# Side-chain replacements in a nanobody designed against YbgC

The starting design was a 120-residue nanobody (VHH) that lay across the strands and N-terminal tail of its target, the acyl-CoA thioesterase YbgC of Haemophilus influenzae. All structures and binding effects described here were a prediction model's presumably reasonable estimates, and none was measured.

Target sequence: MLDNGFSFPVRVYYEDTDAGGVVYHARYLHFFERARTEYLRTLNFTQQTLLEEQQLAFVVKTLAIDYCVAAKLDDLLMVETEVSEVKGATILFEQRLMRNTLMLSKATVKVACVDLGKMKPVAFPKEVKAAFHHLK

Starting design: QGQLVESGGGLVQPGGSLRLSCADAGSTFSTHKMGWYRQAPGKERELVARITFFGITKYADFVKGRFTISRDNAKSTLYLQMNSLKPEDTAMYYCAKAVLQDGGPSKDYWGQGTRVTVSA

Predicted complex (target, then binder):
Amino acid sequence: MLDNGFSFPVRVYYEDTDAGGVVYHARYLHFFERARTEYLRTLNFTQQTLLEEQQLAFVVKTLAIDYCVAAKLDDLLMVETEVSEVKGATILFEQRLMRNTLMLSKATVKVACVDLGKMKPVAFPKEVKAAFHHLK
Amino acid sequence: QGQLVESGGGLVQPGGSLRLSCADAGSTFSTHKMGWYRQAPGKERELVARITFFGITKYADFVKGRFTISRDNAKSTLYLQMNSLKPEDTAMYYCAKAVLQDGGPSKDYWGQGTRVTVSA
């Protein structure tokens, strides 16, 4: 099935805006990261549990972002997140920030799994990879 | 959310080619993951290929480079170019799109299908 993805709401607050009255560009990365974290949570994985039980962390390896339309104070936005590739040591996310049907920003985010005991990249746990493949 | 209408199926000889089209009347074509599925008589529906909104593709193992999925956002149309067709490709081919839903699982929307028959 194609039905694999996650939608997460974000309200723009005063702290997110800059002197120009629009959302500061780095805040978009925070919106996207929160959505990825909550997506993982809906699949029954938390980053704290992975750290404590398996000594693993998920880290961003690469990120590309386009800023299309400015987000503004009090906007209620949706972060839409999909997984487009699952490989041994990386997962590629495709994310977009939406105001209704208008896309304000889009990003690709490649996340790597790191073994903190060895301080090097390792394969994602099979149950994590299966959770994303199961959603297809 | 719109309606998906497949076309381009037909009868073709082994080794032949067909191009399937899927028109989407919905308003968010470019923001959905879309794909082609097929179902042969007596078999379960199976994924053939899918394409993400960024254009990243995935193909079933049996495709092995013979088919190409693509999308034209300006025409709200999904395509499947099918080359080197084999009798085992005979099936009903369906277009699908995944629509993300706030607070719930995403939902697939399906077309009615277009028939492909590959026979000598």
């Amino acid at each position: 099935m194609l039905d694999n993805g996650f939608s997460f709401p974000v309200r723009v607050y005063y702290e997110d805006t800059d002197a120009g009255g629009v959302v500061y560009h780095a805040r978009y990365l925070h919106f996207f990261e929160r959505a990825r974290t909550e997506y993982l949570r809906t699949l029954n994985f938390t980053q704290q549990t992975l750290l404590e039980e398996q000594q693993l962390a998920f880290v961003v390896k690469t990120l590309a972002i386009d800023y299309c339309v400015a987000a503004k104070l009090d906007d209620l936005l949706m972060v839409e997140t999909e997984v487009s590739e699952v490989k041994g040591a990386t997962i590629l996310f495709e994310q977009r920030l939406m105001r209704n049907t208008l896309m304000l920003s889009k990003a690709t985010v490649k996340v790597a799994c790191v073994d903190l005991g060895k301080m090097k990249p390792v394969a994602f746990p099979k149950e994590v990879k299966a959770a994303f493949h199961h959603l297809k | 959310q719109g309606q998906l209408v497949e076309s381009g199926g037909g009868l073709v000889q082994p080794g032949g080619s067909l191009r399937l089209s899927c028109a989407d009347a919905g308003s968010t074509f470019s923001t959905h993951k879309m794909g082609w599925y097929r179902q042969a008589p007596g078999k379960e529906r199976e994924l053939v290929a899918r394409i993400t909104f960024f254009g990243i593709t995935k193909y079933a193992d049996f495709v092995k480079g013979r088919f190409t999925i693509s999308r034209d956002n300006a025409k709200s149309t999904l395509y499947l170019q099918m080359n080197s067709l084999k009798p085992e490709d005979t099936a009903m081919y369906y277009c699908a799109k995944a629509v993300l839903q706030d607070g719930g699982p995403s939902k697939d929307y399906w077309g009615q299908g277009t028939r492909v028959t590959v026979s000598a």

Residues are numbered sequentially along each chain, without an antibody numbering scheme. The binder's Y37, A98, D108 and W110 gathered around target M1 and L2. CDR2 covered target S84, E94 and R96, CDR1 reached E82, and L100 of CDR3 rested against target G5 and E80.

## 1. Positions 33 and 100

Together, K33->M and L100->F were predicted to be advantageous and gave the new running best. Methionine kept the lysine's contact with target L2 but lost its hydrogen bonds to N4 and V83. Phenylalanine added target F6 and T81 to the leucine's G5 and E80. Broader nonpolar packing may have outweighed the lost bonds, although neither replacement was tested alone.

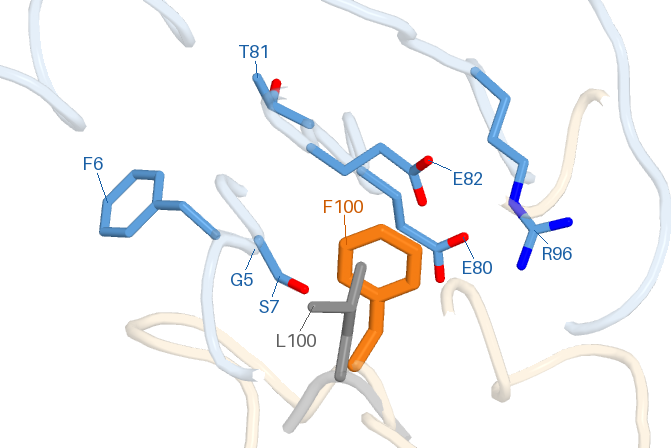
L100->F near target G5, F6, E80 and T81, with the old side chain gray, the new one orange and target residues blue. Each close-up shows one of several predicted models, with close polar atoms joined by dashes; only those that persist from model to model count as bonds in the text.

## 2. Positions 29 and 100

F29->S with F100->P was predicted to be tolerated, leaving the running best unchanged. Serine only grazed target T101, and proline kept just E80 of the ring's partners. A new hydrogen bond from binder H32 to target E80 may have compensated.

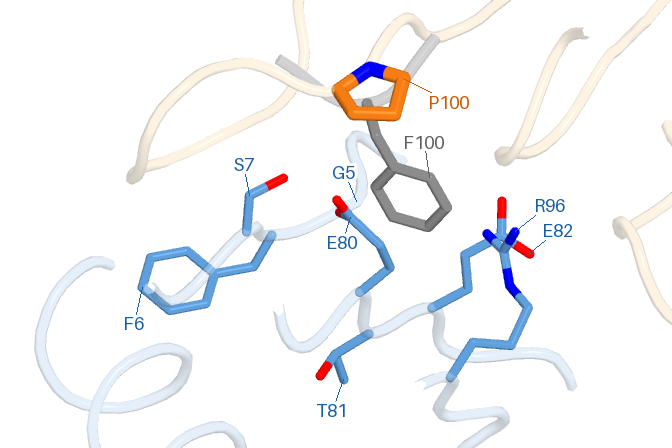
F100->P beside target G5, F6, E80 and T81.

## 3. Positions 29, 54 and 106

The combination of F29->Y, F54->T and S106->Y was predicted to be severely damaging and was discarded. Previously, binder F29 had touched target T101, F54 had met E94 and K106, and S106 had hydrogen-bonded to G5. The variant could not be placed reliably, so the cause remained unresolved.

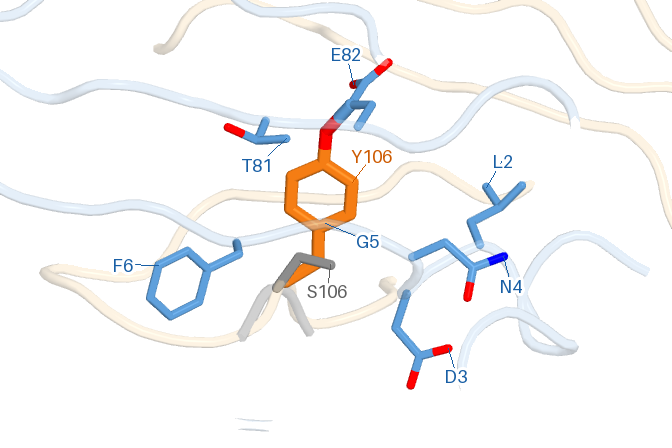
S106->Y with the target stretch from L2 to F6.

## 4. Positions 29 and 104

Pairing F29->S with G104->K was predicted to be damaging, and neither was kept. Serine stayed against target T101 and gained a backbone hydrogen bond to R96. Lysine lost the glycine's backbone bond to target S7, but binder D102 bonded there instead, so the contacts offered no clear explanation.

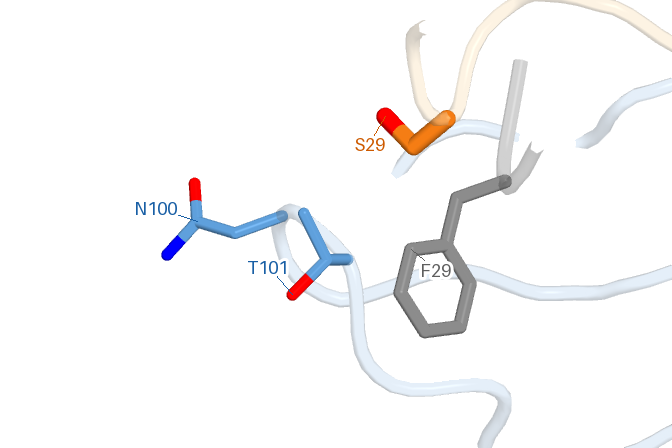
F29->S beside target N100 and T101.

## 5. Positions 100 and 108

F100->Y and D108->T were predicted to be advantageous and were carried forward. Tyrosine preserved the aromatic packing and added a hydrogen bond to target E82. Threonine gave up the aspartate's bonds to the backbone of target L2 and D3, but also removed a negative charge beside D3. Either the new bond or the relief of repulsion could have contributed.

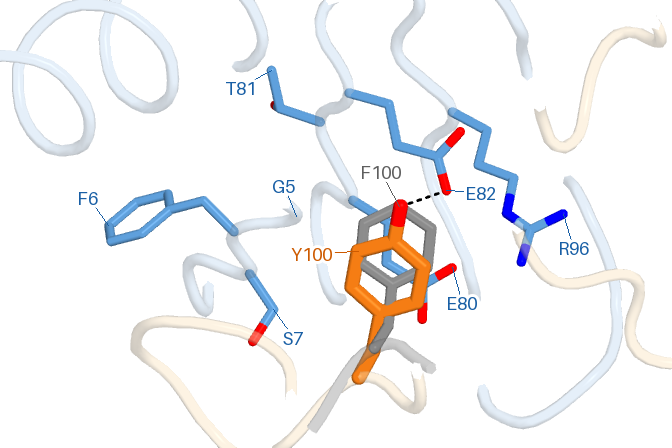
F100->Y among target G5, F6, S7, E80 and E82.

## 6. Positions 30 and 102

The prediction for S30->N with D102->P was damaging, so the running best stood. Binder position 30 remained peripheral. Proline settled against target M78, while binder Q101, G103 and G104 lost backbone hydrogen bonds to target S7, suggesting that its rigid ring reshaped the loop.

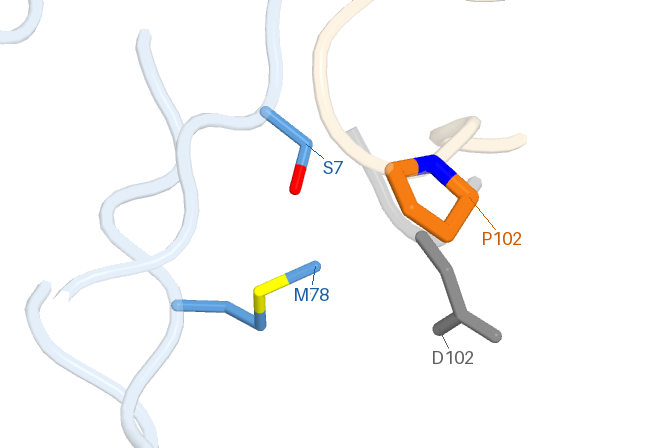
D102->P near target S7 and M78.

## 7. Positions 30 and 108

S30->L and T108->S, predicted to be damaging, were not retained. Leucine gained contact with target M98 and T101, and serine bonded to the backbone of L2 and D3. Losses elsewhere may have mattered more: binder Y37 no longer bonded to target L2, and binder T52 and I56 withdrew from target S84.

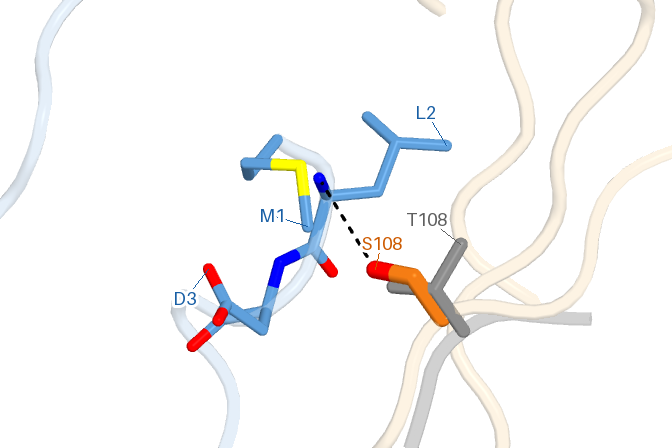
T108->S beside target M1, L2 and D3.

## 8. Positions 30 and 104

Combining S30->N with G104->K was predicted to be tolerated, without displacing the running best. Asparagine found no stable partner. Lysine again lost the glycine's bonds to target S7, but binder G103 paired with the S7 backbone, perhaps keeping the loop anchored.

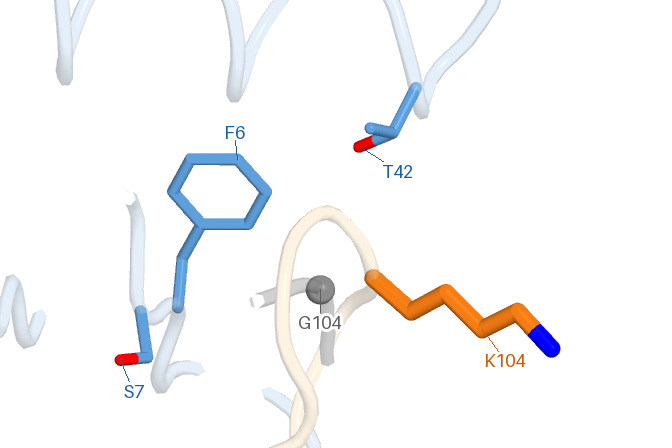
G104->K near target F6, S7 and T42.

## 9. Positions 30 and 108

S30->N with the reversion T108->D was predicted to be damaging and was set aside. Asparagine only brushed target R96. Aspartate recovered its bonds to the backbone of target L2 and D3, but again placed like charges together. As in trial 5, an acid here appeared to cost more than its bonds returned.

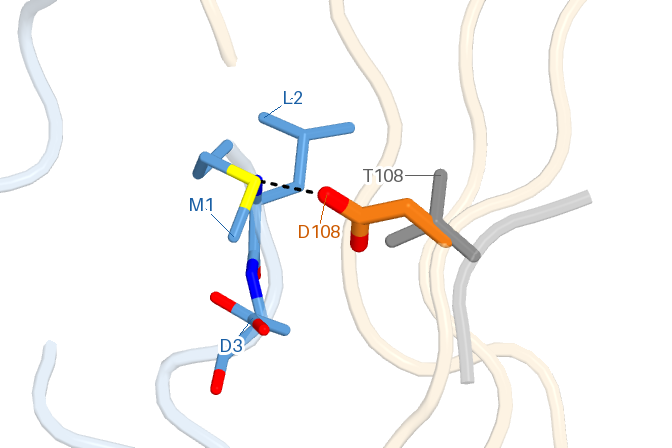
T108->D beside target M1, L2 and D3.

## 10. Positions 52 and 56

The replacements T52->S and I56->S were predicted to be tolerated but were not adopted. Both smaller side chains lost contact with target S84. Position 52 kept its hydrogen bond to target E94 and position 56 gained one, plausibly an even exchange of packing for polar bonding.

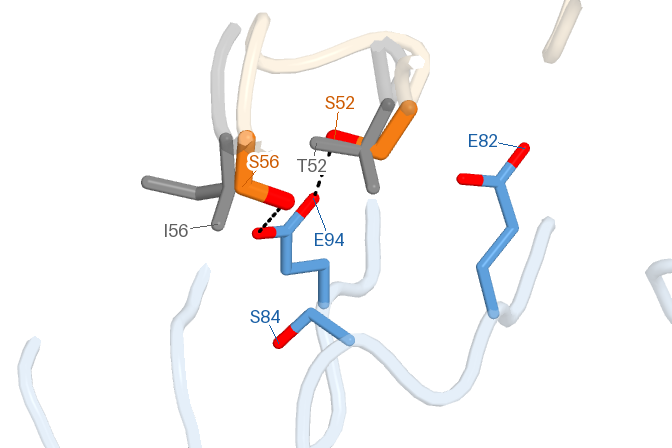
T52->S and I56->S near target E82, S84 and E94.

## 11. Positions 104 and 105

G104->T with P105->Y was predicted to be severely damaging and was dropped. The glycine had hydrogen-bonded to target S7, while the proline lay loosely by G5 and F6. No dependable arrangement emerged for the variant. Glycine and proline often shape turns, so losing both may have disturbed CDR3.

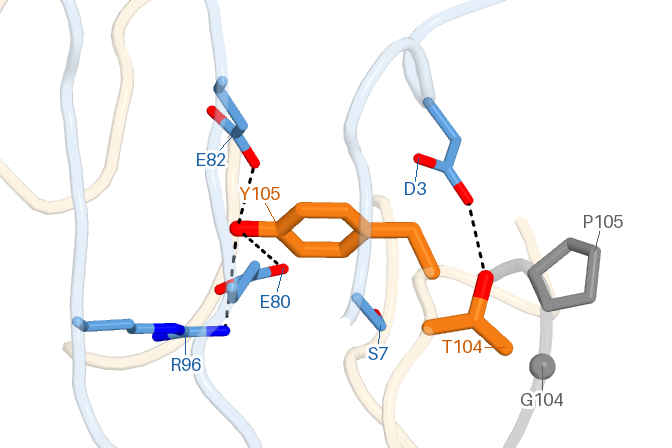
G104->T and P105->Y near target D3, S7, E80 and E82, with the old binder laid onto the new pose.

## 12. Positions 30, 100 and 106

Jointly, S30->N, Y100->F and S106->A were predicted to be advantageous and entered the running best. Asparagine remained marginal. Phenylalanine kept the tyrosine's packing without its bond to target E82, and alanine kept the serine's backbone pairing with target G5. Hydroxyl groups are costly to strip of water, so removing them may have helped, though no replacement was isolated.

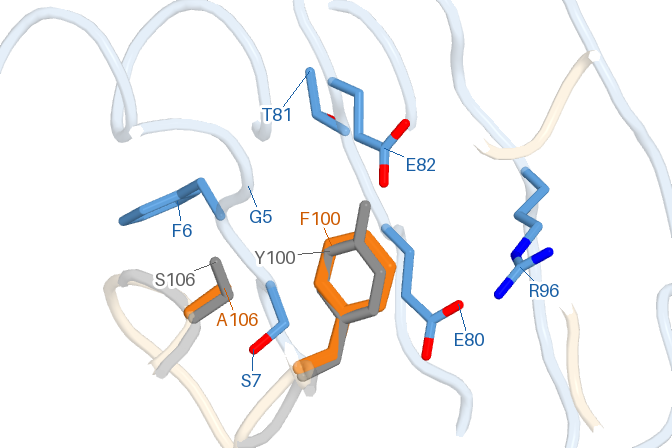
Y100->F and S106->A beside target G5, F6, S7, E80 and E82.

## 13. Positions 52 and 105

For T52->H with P105->Q, the predicted effect was severely damaging, and the running best stood. Threonine had fitted against target S84 and bonded to E94, and proline had touched F6. Histidine may have been too bulky, but the modelled complex was too uncertain to tell.

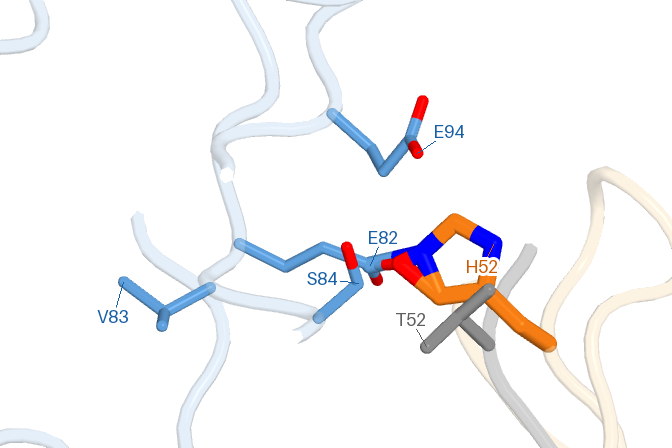
T52->H with target E82, V83, S84 and E94.

## 14. Positions 102 and 108

D102->V and T108->F were predicted to be strongly damaging and were rejected. The aspartate had only skirted target S7 and M78, and the threonine L2. Such light contacts did not explain the result, and the more hydrophobic variant had no trustworthy placement.

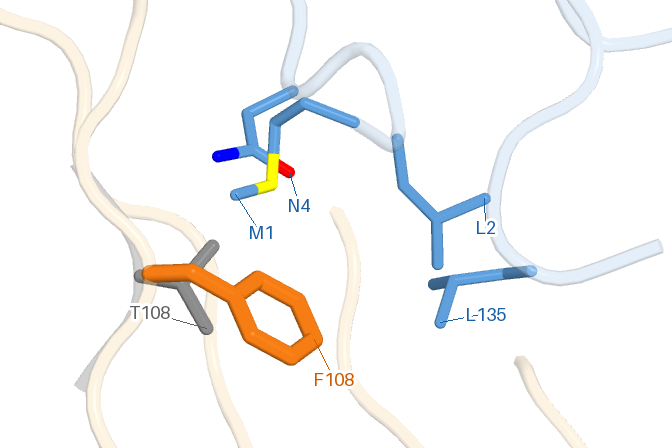
T108->F with target M1, L2, N4 and L135.

## 15. Positions 54 and 100

Introducing F54->V with F100->Y was predicted to be damaging, so neither was kept. Valine still touched target E94 but lost the backbone bond to it and the contact with K106. Tyrosine regained its bond to target E82. Because tyrosine had been compatible with improvement in trial 5, the lost ring at 54 was a plausible, unproven cause.

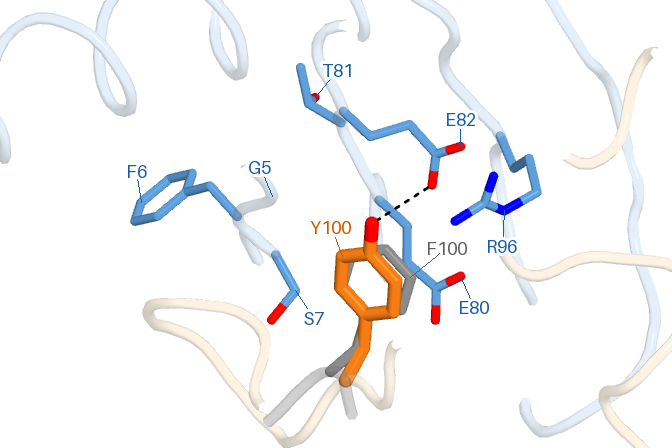
F100->Y near target F6, S7, E80 and E82.

## 16. Positions 100 and 101

F100->P with Q101->G was predicted to be tolerated, and the running best was unchanged. Proline surrendered most of the ring's packing, while glycine preserved the backbone bond to target S7. New contacts from binder H32 and F54 to target R96 may have made up the difference.

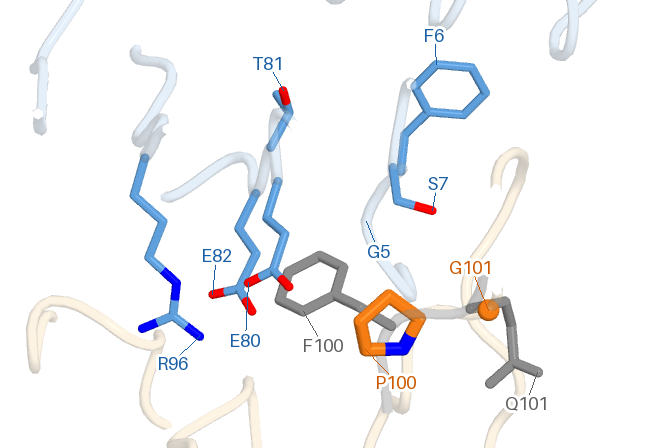
F100->P and Q101->G near target S7, E80 and R96.

## 17. Positions 56 and 104

The pair I56->T and G104->K was predicted to be slightly advantageous and was carried forward. Threonine kept the isoleucine's contact with target S84 and added a hydrogen bond to E94, whereas serine in trial 10 had managed only the bond. Lysine lost the glycine's backbone bonds to target S7, which may have limited the gain.

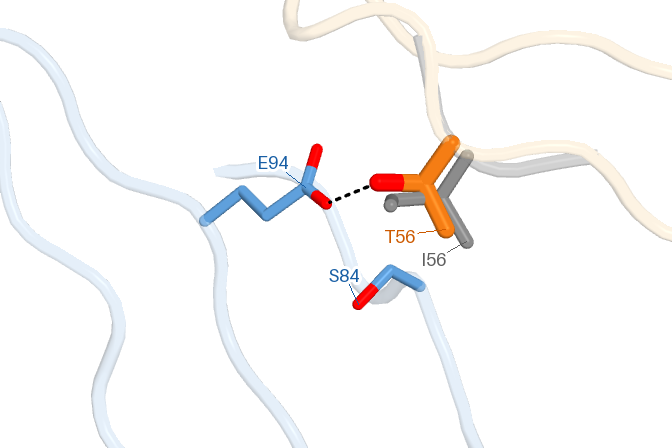
I56->T beside target S84 and E94.

## 18. Positions 50 and 54

R50->Y with F54->K was predicted to be severely damaging and was discarded. Arginine had touched target L2 and bonded to the S84 backbone, while phenylalanine had spanned target E94, R96 and K106. Those basic neighbors might have repelled a lysine, but no reliable structure was available to check this.

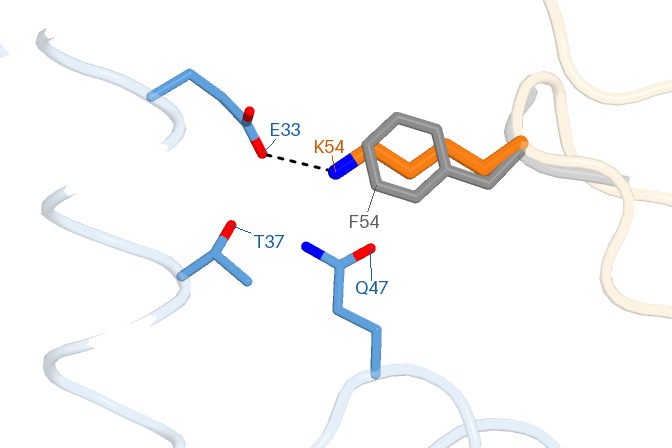
F54->K near target E33, T37 and Q47, with the old binder laid onto the new pose.

## The final design and what the predictions favored

The best design came from trial 17 and was predicted to be far better than the start, with a confidently modelled interface. It carried S30->N, K33->M, I56->T, L100->F, G104->K, S106->A and D108->T.

Final design: QGQLVESGGGLVQPGGSLRLSCADAGSTFNTHMMGWYRQAPGKERELVARITFFGTTKYADFVKGRFTISRDNAKSTLYLQMNSLKPEDTAMYYCAKAVFQDGKPAKTYWGQGTRVTVSA

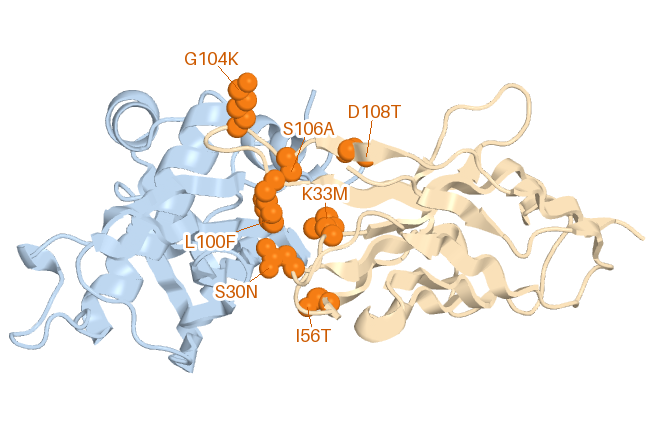
The final complex, with the target pale blue, the binder pale orange and side chains that differ from the start as orange spheres.

The predictions favored a largely nonpolar cradle for target M1 and L2, formed by binder M33, Y37, A96, A98 and W110. Nearby, designs with threonine at 108 fared better than those with aspartate, serine or phenylalanine. Target S84 and E94 suited small hydroxyl side chains at binder 52 and 56, alongside R50, while the aromatic F53 and F54 covered target E94 and R96.

In CDR3, the favored design laid F100 across target G5 to S7, E80 and E82, although proline was tolerated there, and paired the backbone of the small A106 with target G5.

Changes to avoid appeared to be bulky residues at binder 52, 106 and 108, loss of F54, R50 or P105, and proline or valine at 102. Every trial combined replacements, so each of these preferences remained an inference.